Engineer: The target is the archaeal DNA-directed RNA polymerase subunit Rpo11: MELNIIKEEKDMLQVELVGETHTLANILKEELYEDPKVKGAAYVKEDSLTSNPRIVIRTSGKKPMTALKDAAKRIQKQTDDFVSKFERAN

The starting minibinder is: SEEEEEEEEEEEELLLLFRKIQFKLKAVPVMKAVEEYIKNPELAEKQKKIMAELVEEFDKADDLEEADEKVEKLNEVSEEFLELLAAQ

This is the structural model for those sequences.
Amino acid sequence: MELNIIKEEKDMLQVELVGETHTLANILKEELYEDPKVKGAAYVKEDSLTSNPRIVIRTSGKKPMTALKDAAKRIQKQTDDFVSKFERAN
Amino acid sequence: SEEEEEEEEEEEELLLLFRKIQFKLKAVPVMKAVEEYIKNPELAEKQKKIMAELVEEFDKADDLEEADEKVEKLNEVSEEFLELLAAQ
């Protein structure tokens, strides 16, 4: 999976997730909405089987790339907690 | 430039985070299936250990090449697991 920056401005970022399905893109979009400095997050995947999902992020008071990284860190922690519960349920 | 280097480091860090998330999203369904569908308890314990070791090794990955290698290993283990289920 690769990340391609389509457009980056002070308060807006458009990125393409190359080699990714809608699963990660949707999770990122939902998690971005948890950040009060994220003013908009949109996920777009075209109808073609070969199109990559795109995320457009708009922020105020934080760089869009920073907001995306912070969202990814929160998702990572959630998945780590989930995995940890399975290991300890033995 | 210093600003350009910081942006490249931030992008690489983000890509590594994405690979770690992707890996665990793929690993969790396999771990659940081990608990629900393997009938032999000794075999279930062995498979759980394999998955736990893969997750632990993946968490230690420091670059994208290591992360990609571990994703490929997860794919192999997942395929072997599906064959195991079909055989039991």

Every structure and binding outcome here comes from computation rather than experiment.

What does L14->I/L17->F/M31->F do in the binder's first helix?

Analyst: It ranks about level with the start, which stays in place. I14 keeps leucine's contacts with target L68 and K69 and adds L3 and M65. F17 extends to target Q76, and F31 trades target V83 for E87. Binder F18, I21 and L25 lose some nonpolar contact, which may cancel the gains.

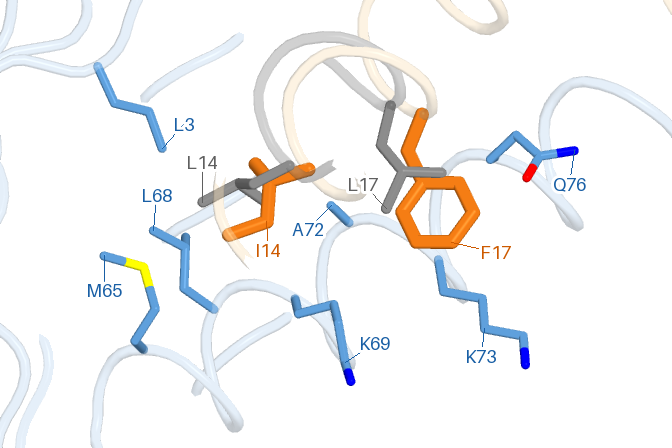
L14->I/L17->F near target L3, L68, K69 and Q76, with old side chains gray, new ones orange and target residues blue. Dashes in these pictures mark polar contacts in a single prediction; some don't hold up in repeat predictions, and the text doesn't count them.

Engineer: What about L14->Y/D59->L?

Analyst: This mutant is a far poorer predicted binder, with no reliable placement on the target. Removing D59 from the second helix should ease repulsion from target D80, but tyrosine may be too bulky where L14 meets target L68 and K69. Neither effect is isolated.

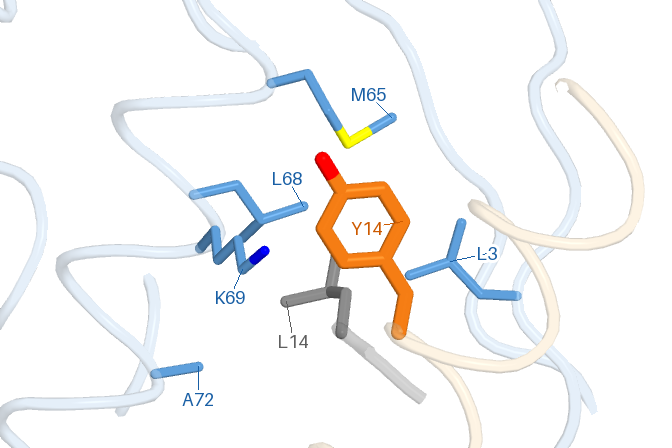
L14->Y beside target M65, L68 and K69.

Engineer: And E13->I/F18->Y/Q22->T?

Analyst: It is expected to hurt, and the bound arrangement is uncertain. In the start, E13 forms a salt bridge with target K69, Q22 hydrogen-bonds to target E20, and F18 sits among target L3, L17, L24 and L28. Losing the charge pair or burying a hydroxyl among leucines could each be costly.

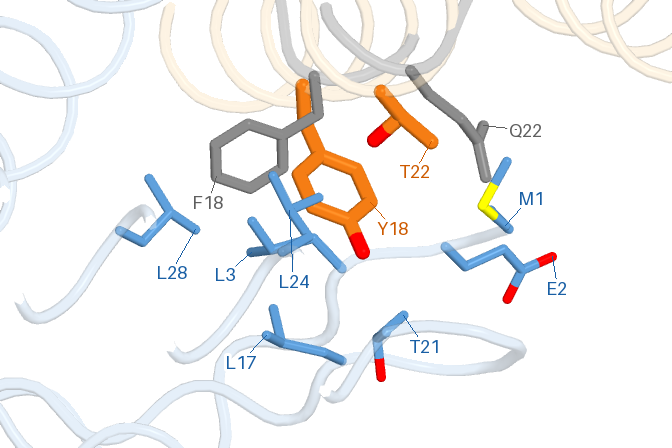
F18->Y/Q22->T with target M1, L3, L17, L24 and L28.

Engineer: How does E11->F/L17->M/V28->M fare?

Analyst: It ranks higher and becomes the best design so far. F11 replaces a charge beside target L3 with a ring that also reaches I5. M17 keeps leucine's contacts with target A72 and K73, while the longer M28 touches target T79 as well as F82. Wider nonpolar coverage is a plausible reason, though no single mutation can take the credit.

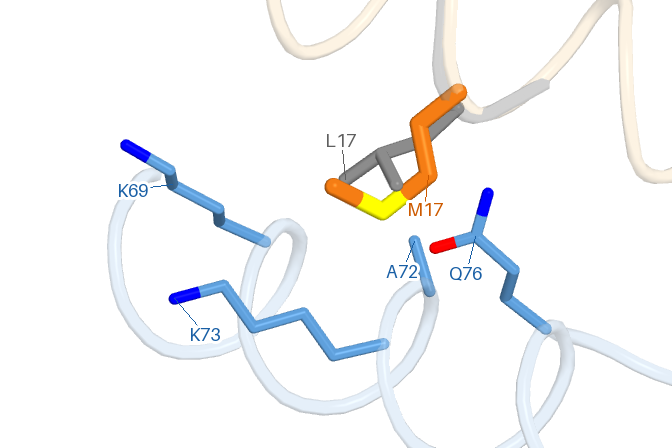
L17->M next to target A72 and K73.

Engineer: Building on that, what happens with E6->A/K24->H?

Analyst: Predicted affinity hardly changes, so neither is kept. Binder position 6 makes no lasting contact either way. H24 exchanges lysine's salt bridge with target D80 for hydrogen bonds to T79 and D80, while binder K20 takes over the salt bridge, perhaps an even trade.

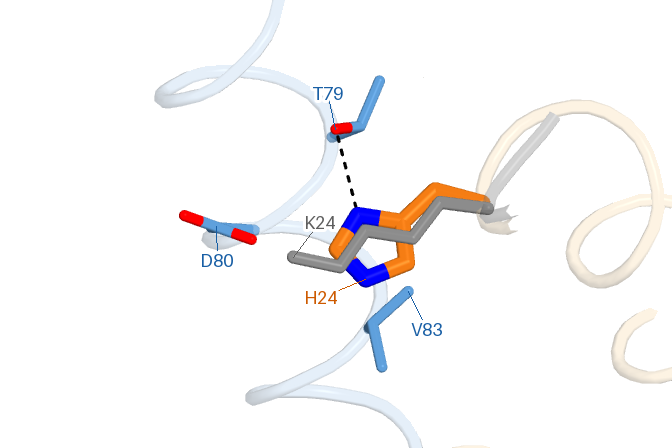
K24->H facing target T79, D80 and V83.

Engineer: What if the pair is K24->H/A52->L?

Analyst: That is predicted to stabilize the complex, and both mutations carry forward. H24 hydrogen-bonds to target T79 in place of the lysine salt bridge. On the second helix, alanine touches only target E87, whereas L52 also reaches F86, and binder V34 and K48 gain contacts with that residue too. Since the previous K24->H mutant is neutral, enclosing F86 seems the likelier cause.

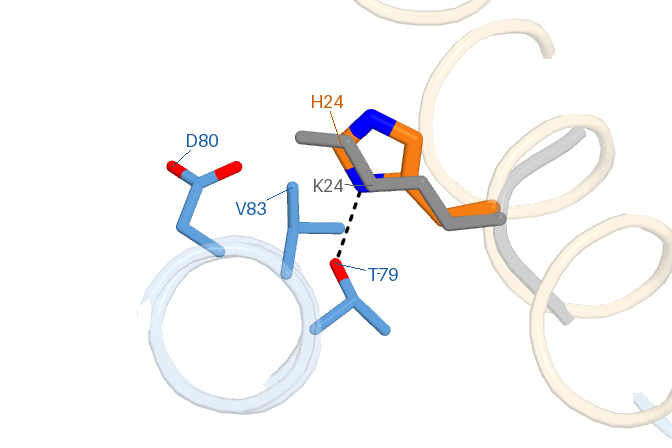
K24->H alongside target T79, D80 and V83.

Engineer: Where does F11->I/Q22->M land?

Analyst: It ranks about the same as the best design so far and is set aside. I11 holds target I5 but lets go of L3, and M22 moves from target M1 to L24. Contact appears to be redistributed with little net gain.

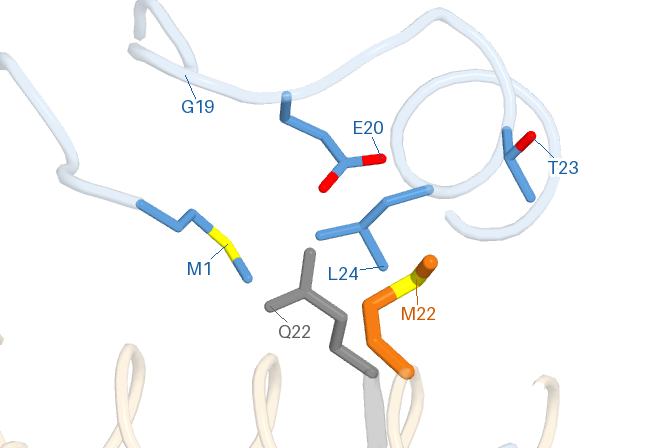
Q22->M among target M1, E20 and L24.

Engineer: What comes of I21->H/V55->M?

Analyst: It is expected to reduce affinity sharply, and no dependable complex emerges. I21 normally fits against target A72, I75 and Q76, a largely nonpolar spot that may reject a polar ring. Methionine might also crowd target V83, where binder V55 rests.

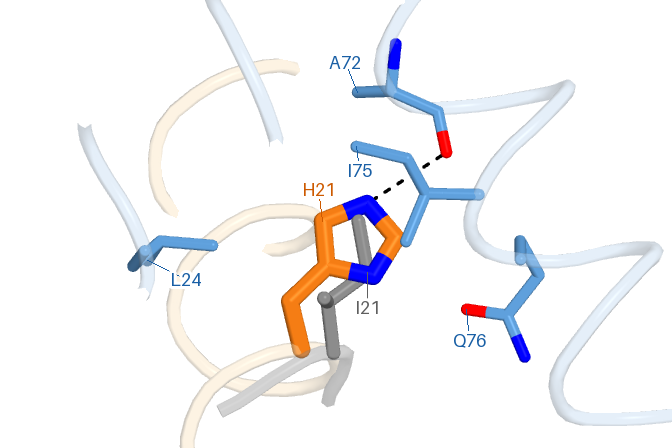
I21->H with target L24, A72, I75 and Q76.

Engineer: And K26->Y/K32->L, both in the first helix?

Analyst: The mutant ranks lower. Neither lysine has a steady partner, while Y26 hydrogen-bonds to target E20 and L32 touches target F82. These added contacts do not explain the decline.

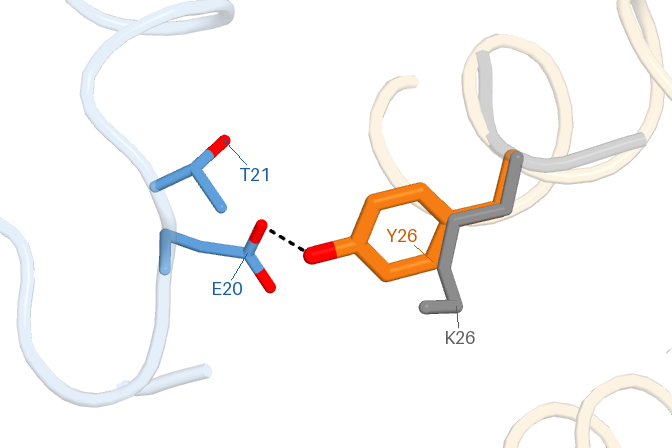
K26->Y near target E20 and T21.

Engineer: What does I21->V/L25->K do?

Analyst: It is predicted to destabilize the complex greatly. The shorter V21 loses target A72, and K25 loses target L24 while bringing a charge beside I27. The hydrogen bond from binder H24 to target T79 also disappears. This central patch probably needs full, nonpolar filling.

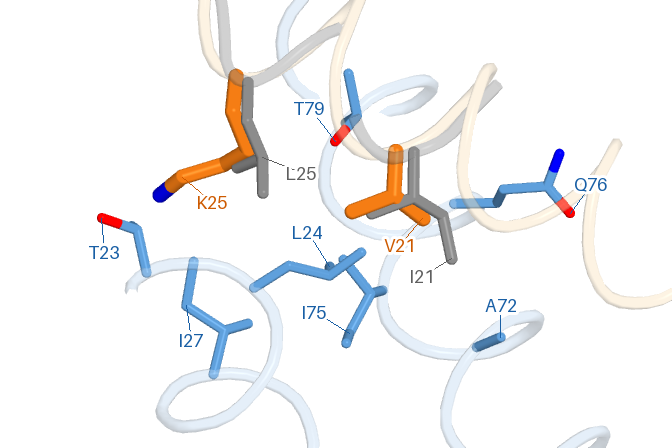
I21->V/L25->K against target L24, I27, A72 and I75.

Engineer: How about E10->A/M31->F?

Analyst: That is a much poorer predicted binder. E10 only grazes target K69, and alanine has no steady contact. F31 keeps target V83 and F86 but loses methionine's contact with F82, and binder M51 leaves target F86. A rigid ring may fit less well, but M31->F also appears in the neutral first mutant, so the size of the drop is not fully explained.

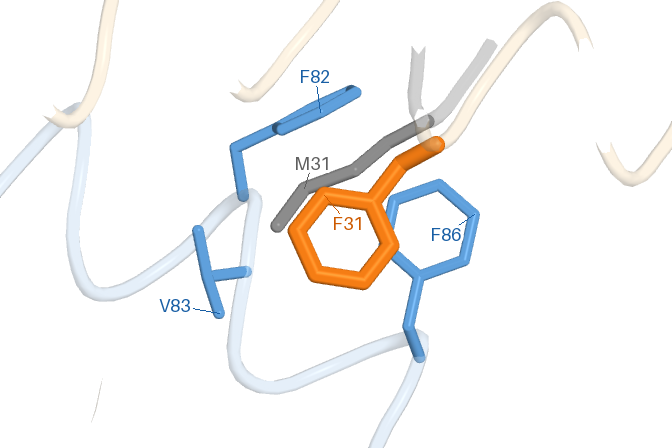
M31->F beside target F82, V83 and F86.

Engineer: What is the prediction for F11->V/K32->T?

Analyst: It is expected to enhance affinity, making this the best design so far. V11 retains target L3 and gives up I5, while T32 just brushes target F82, where lysine has no steady contact. Binder E10 and L15 gain contacts with target M65 and E2, respectively. The smaller side chains may let the helix settle differently, but the contacts offer no clear cause.

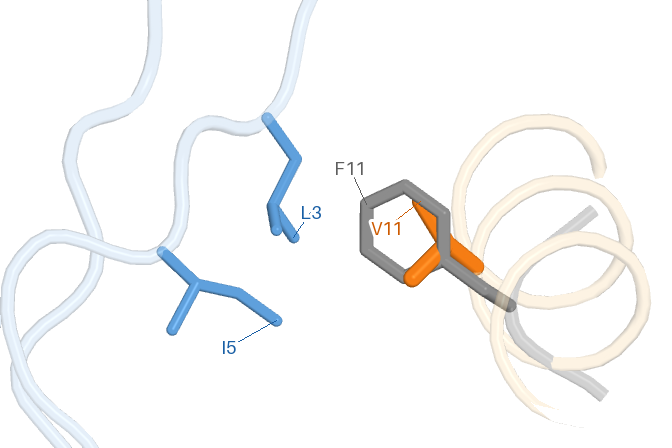
F11->V next to target L3 and I5.

Engineer: From there, what about E5->G/R19->K/E69->A?

Analyst: It is expected neither to help nor to hurt, and is not adopted. Binder position 5, early in the first helix, and position 69, in the third, stay off the target. K19 preserves arginine's hydrogen bond to the backbone of target M1, so lysine seems an adequate substitute.

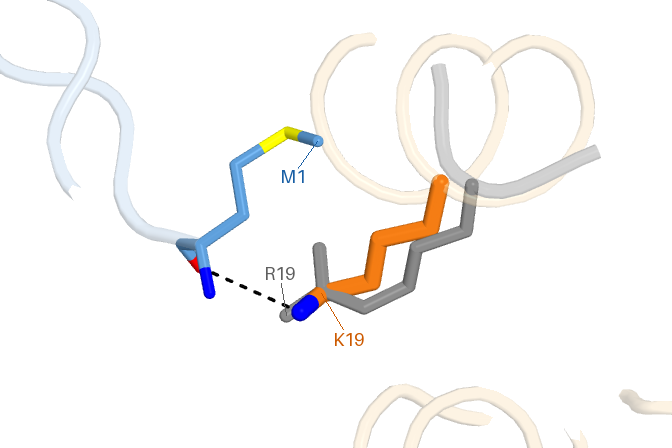
R19->K beside target M1.

Engineer: And E5->G/E6->A/K49->R?

Analyst: The ranking is essentially unchanged, so the design stays as it is. None of the original residues engages the target steadily, and neither does R49. G5 skims target E8 and the A6 backbone hydrogen-bonds to it, but these peripheral contacts seem to add little.

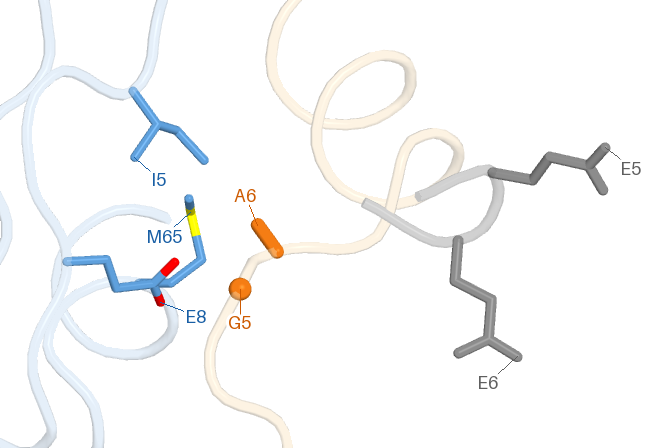
E5->G/E6->A near target I5, E8 and M65, with the old binder overlaid on the new pose.

Engineer: How does E6->A/R19->K compare?

Analyst: It is a comparable predicted binder, and is not kept. A6 has no lasting partner this time, and K19 holds target M1 as arginine does. Binder V11 gains target I5 while H24 loses target D80 and V83, shifts that may offset each other.

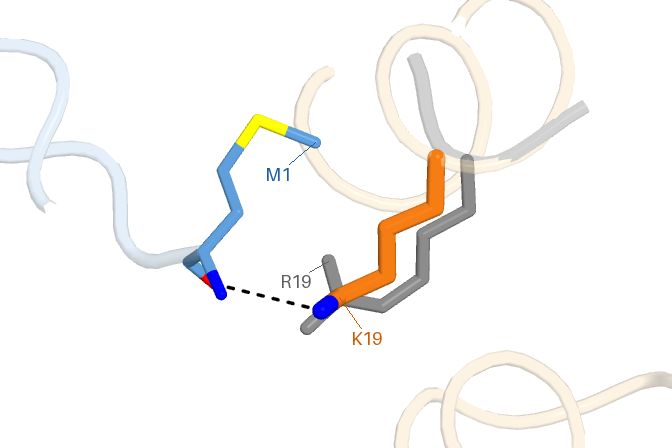
R19->K with target M1.

Engineer: What happens with Q22->M/E35->D?

Analyst: This pair is expected to hurt. Q22 touches target M1 and hydrogen-bonds to the backbone of target E20, whereas methionine contacts target L24 instead. The shorter D35 no longer reaches target F86. Q22->M appears in an earlier neutral mutant, which casts suspicion on D35, though the backgrounds differ.

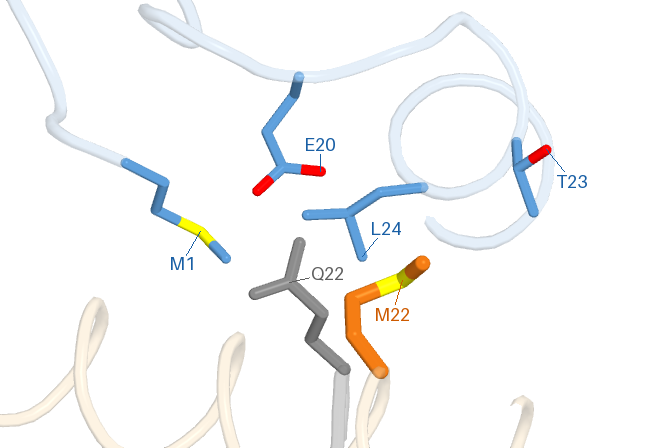
Q22->M near target M1, E20 and L24.

Engineer: What about R19->A/L52->Q?

Analyst: It ranks lower. Alanine cannot supply arginine's hydrogen bond and scarcely reaches target M1. Q52 stays on target F86 and bonds to its backbone but loses E87, while binder K48 loses its own bond to that backbone. Either site could account for the decline.

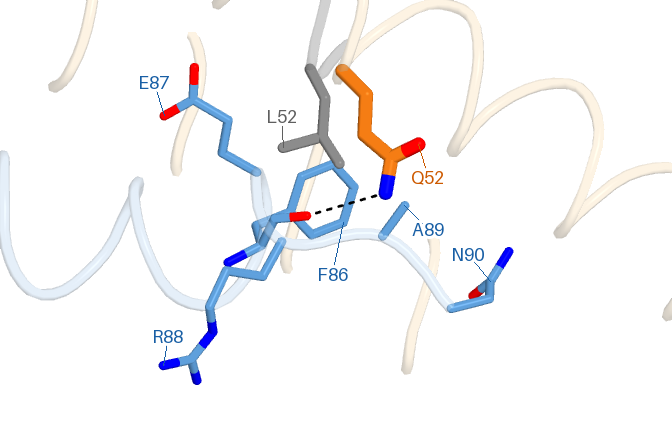
L52->Q facing target F86, E87 and A89.

Engineer: And E7->D/L52->Q?

Analyst: It is expected to reduce affinity. D7 withdraws from target I5 and from the like charge of target E8. Q52 again loses target E87, and binder K48 loses its hydrogen bonds to the backbone of target F86 and A89. With L52->Q shared by both poorer mutants, leucine probably supports this region better.

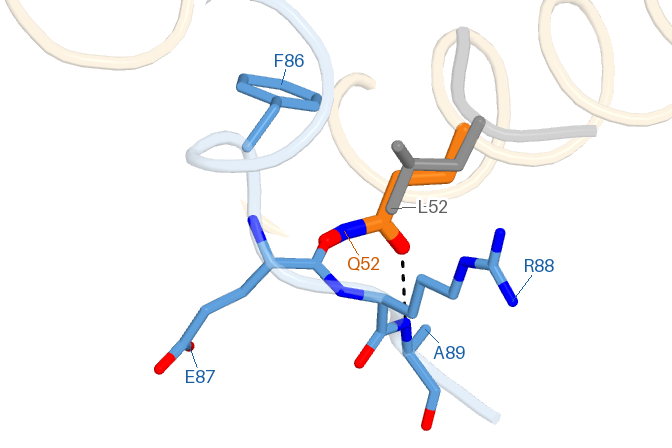
L52->Q alongside target F86, E87 and A89.

Engineer: What does E3->P/R19->K give?

Analyst: Predicted stability of the complex is about the same, so neither is retained. Binder position 3 is off the interface, near the helix start where proline is often tolerated. K19 again reproduces arginine's contacts with target M1.

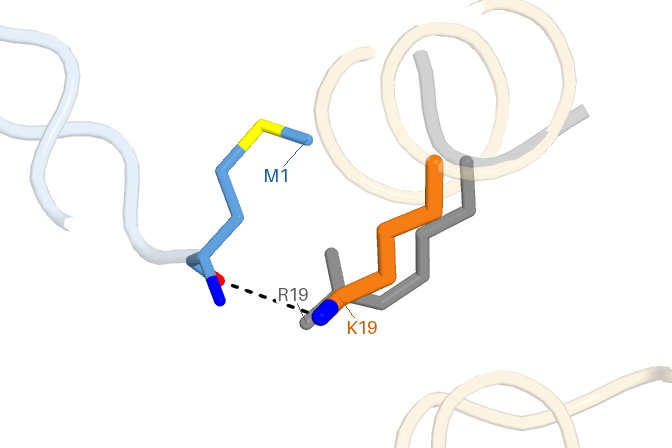
R19->K next to target M1.

Engineer: Which design is best overall?

Analyst: The one carrying E11->V/L17->M/K24->H/V28->M/K32->T/A52->L relative to the start. It is a far better predicted binder, with a confidently modelled interface.

Its sequence is: SEEEEEEEEEVEELLLMFRKIQFHLKAMPVMTAVEEYIKNPELAEKQKKIMLELVEEFDKADDLEEADEKVEKLNEVSEEFLELLAAQ

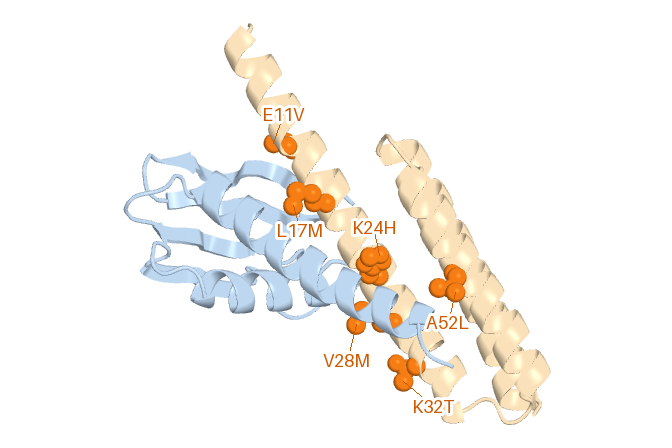
The whole final complex, with the target pale blue, the binder pale orange and side chains that differ from the start as orange spheres.

Engineer: What does this target want from a binder?

Analyst: The predictions favor a long helix with a continuous nonpolar face. Binder L14, L15, F18, I21 and L25 cover the patch around target L3, L24, I27, L68 and A72. Further along, binder M28, M31, V34 and E35 join M51, L52 and V55 from the second helix around target F82, V83 and F86. The improved mutants bring nonpolar residues to binder position 11, methionines to 17 and 28, threonine to 32 and leucine to 52, always alongside other mutations.

At the edges, the favored design uses polar side chains. Binder E13 and K20 pair with target K69 and D80, H24 bonds to target T79, and Q22, K48 and R19 bond to the target backbone, with lysine apparently serving equally well at 19.

The predictions argue against polar or charged residues at binder positions 21, 25 and 52, tyrosine at 14 or 18, and shorter side chains at 19, 21 or 35, although each warning rests on combined mutations. Changes at binder positions 3, 5 and 6 appear to offer little, and an added contact alone does not guarantee better predicted binding.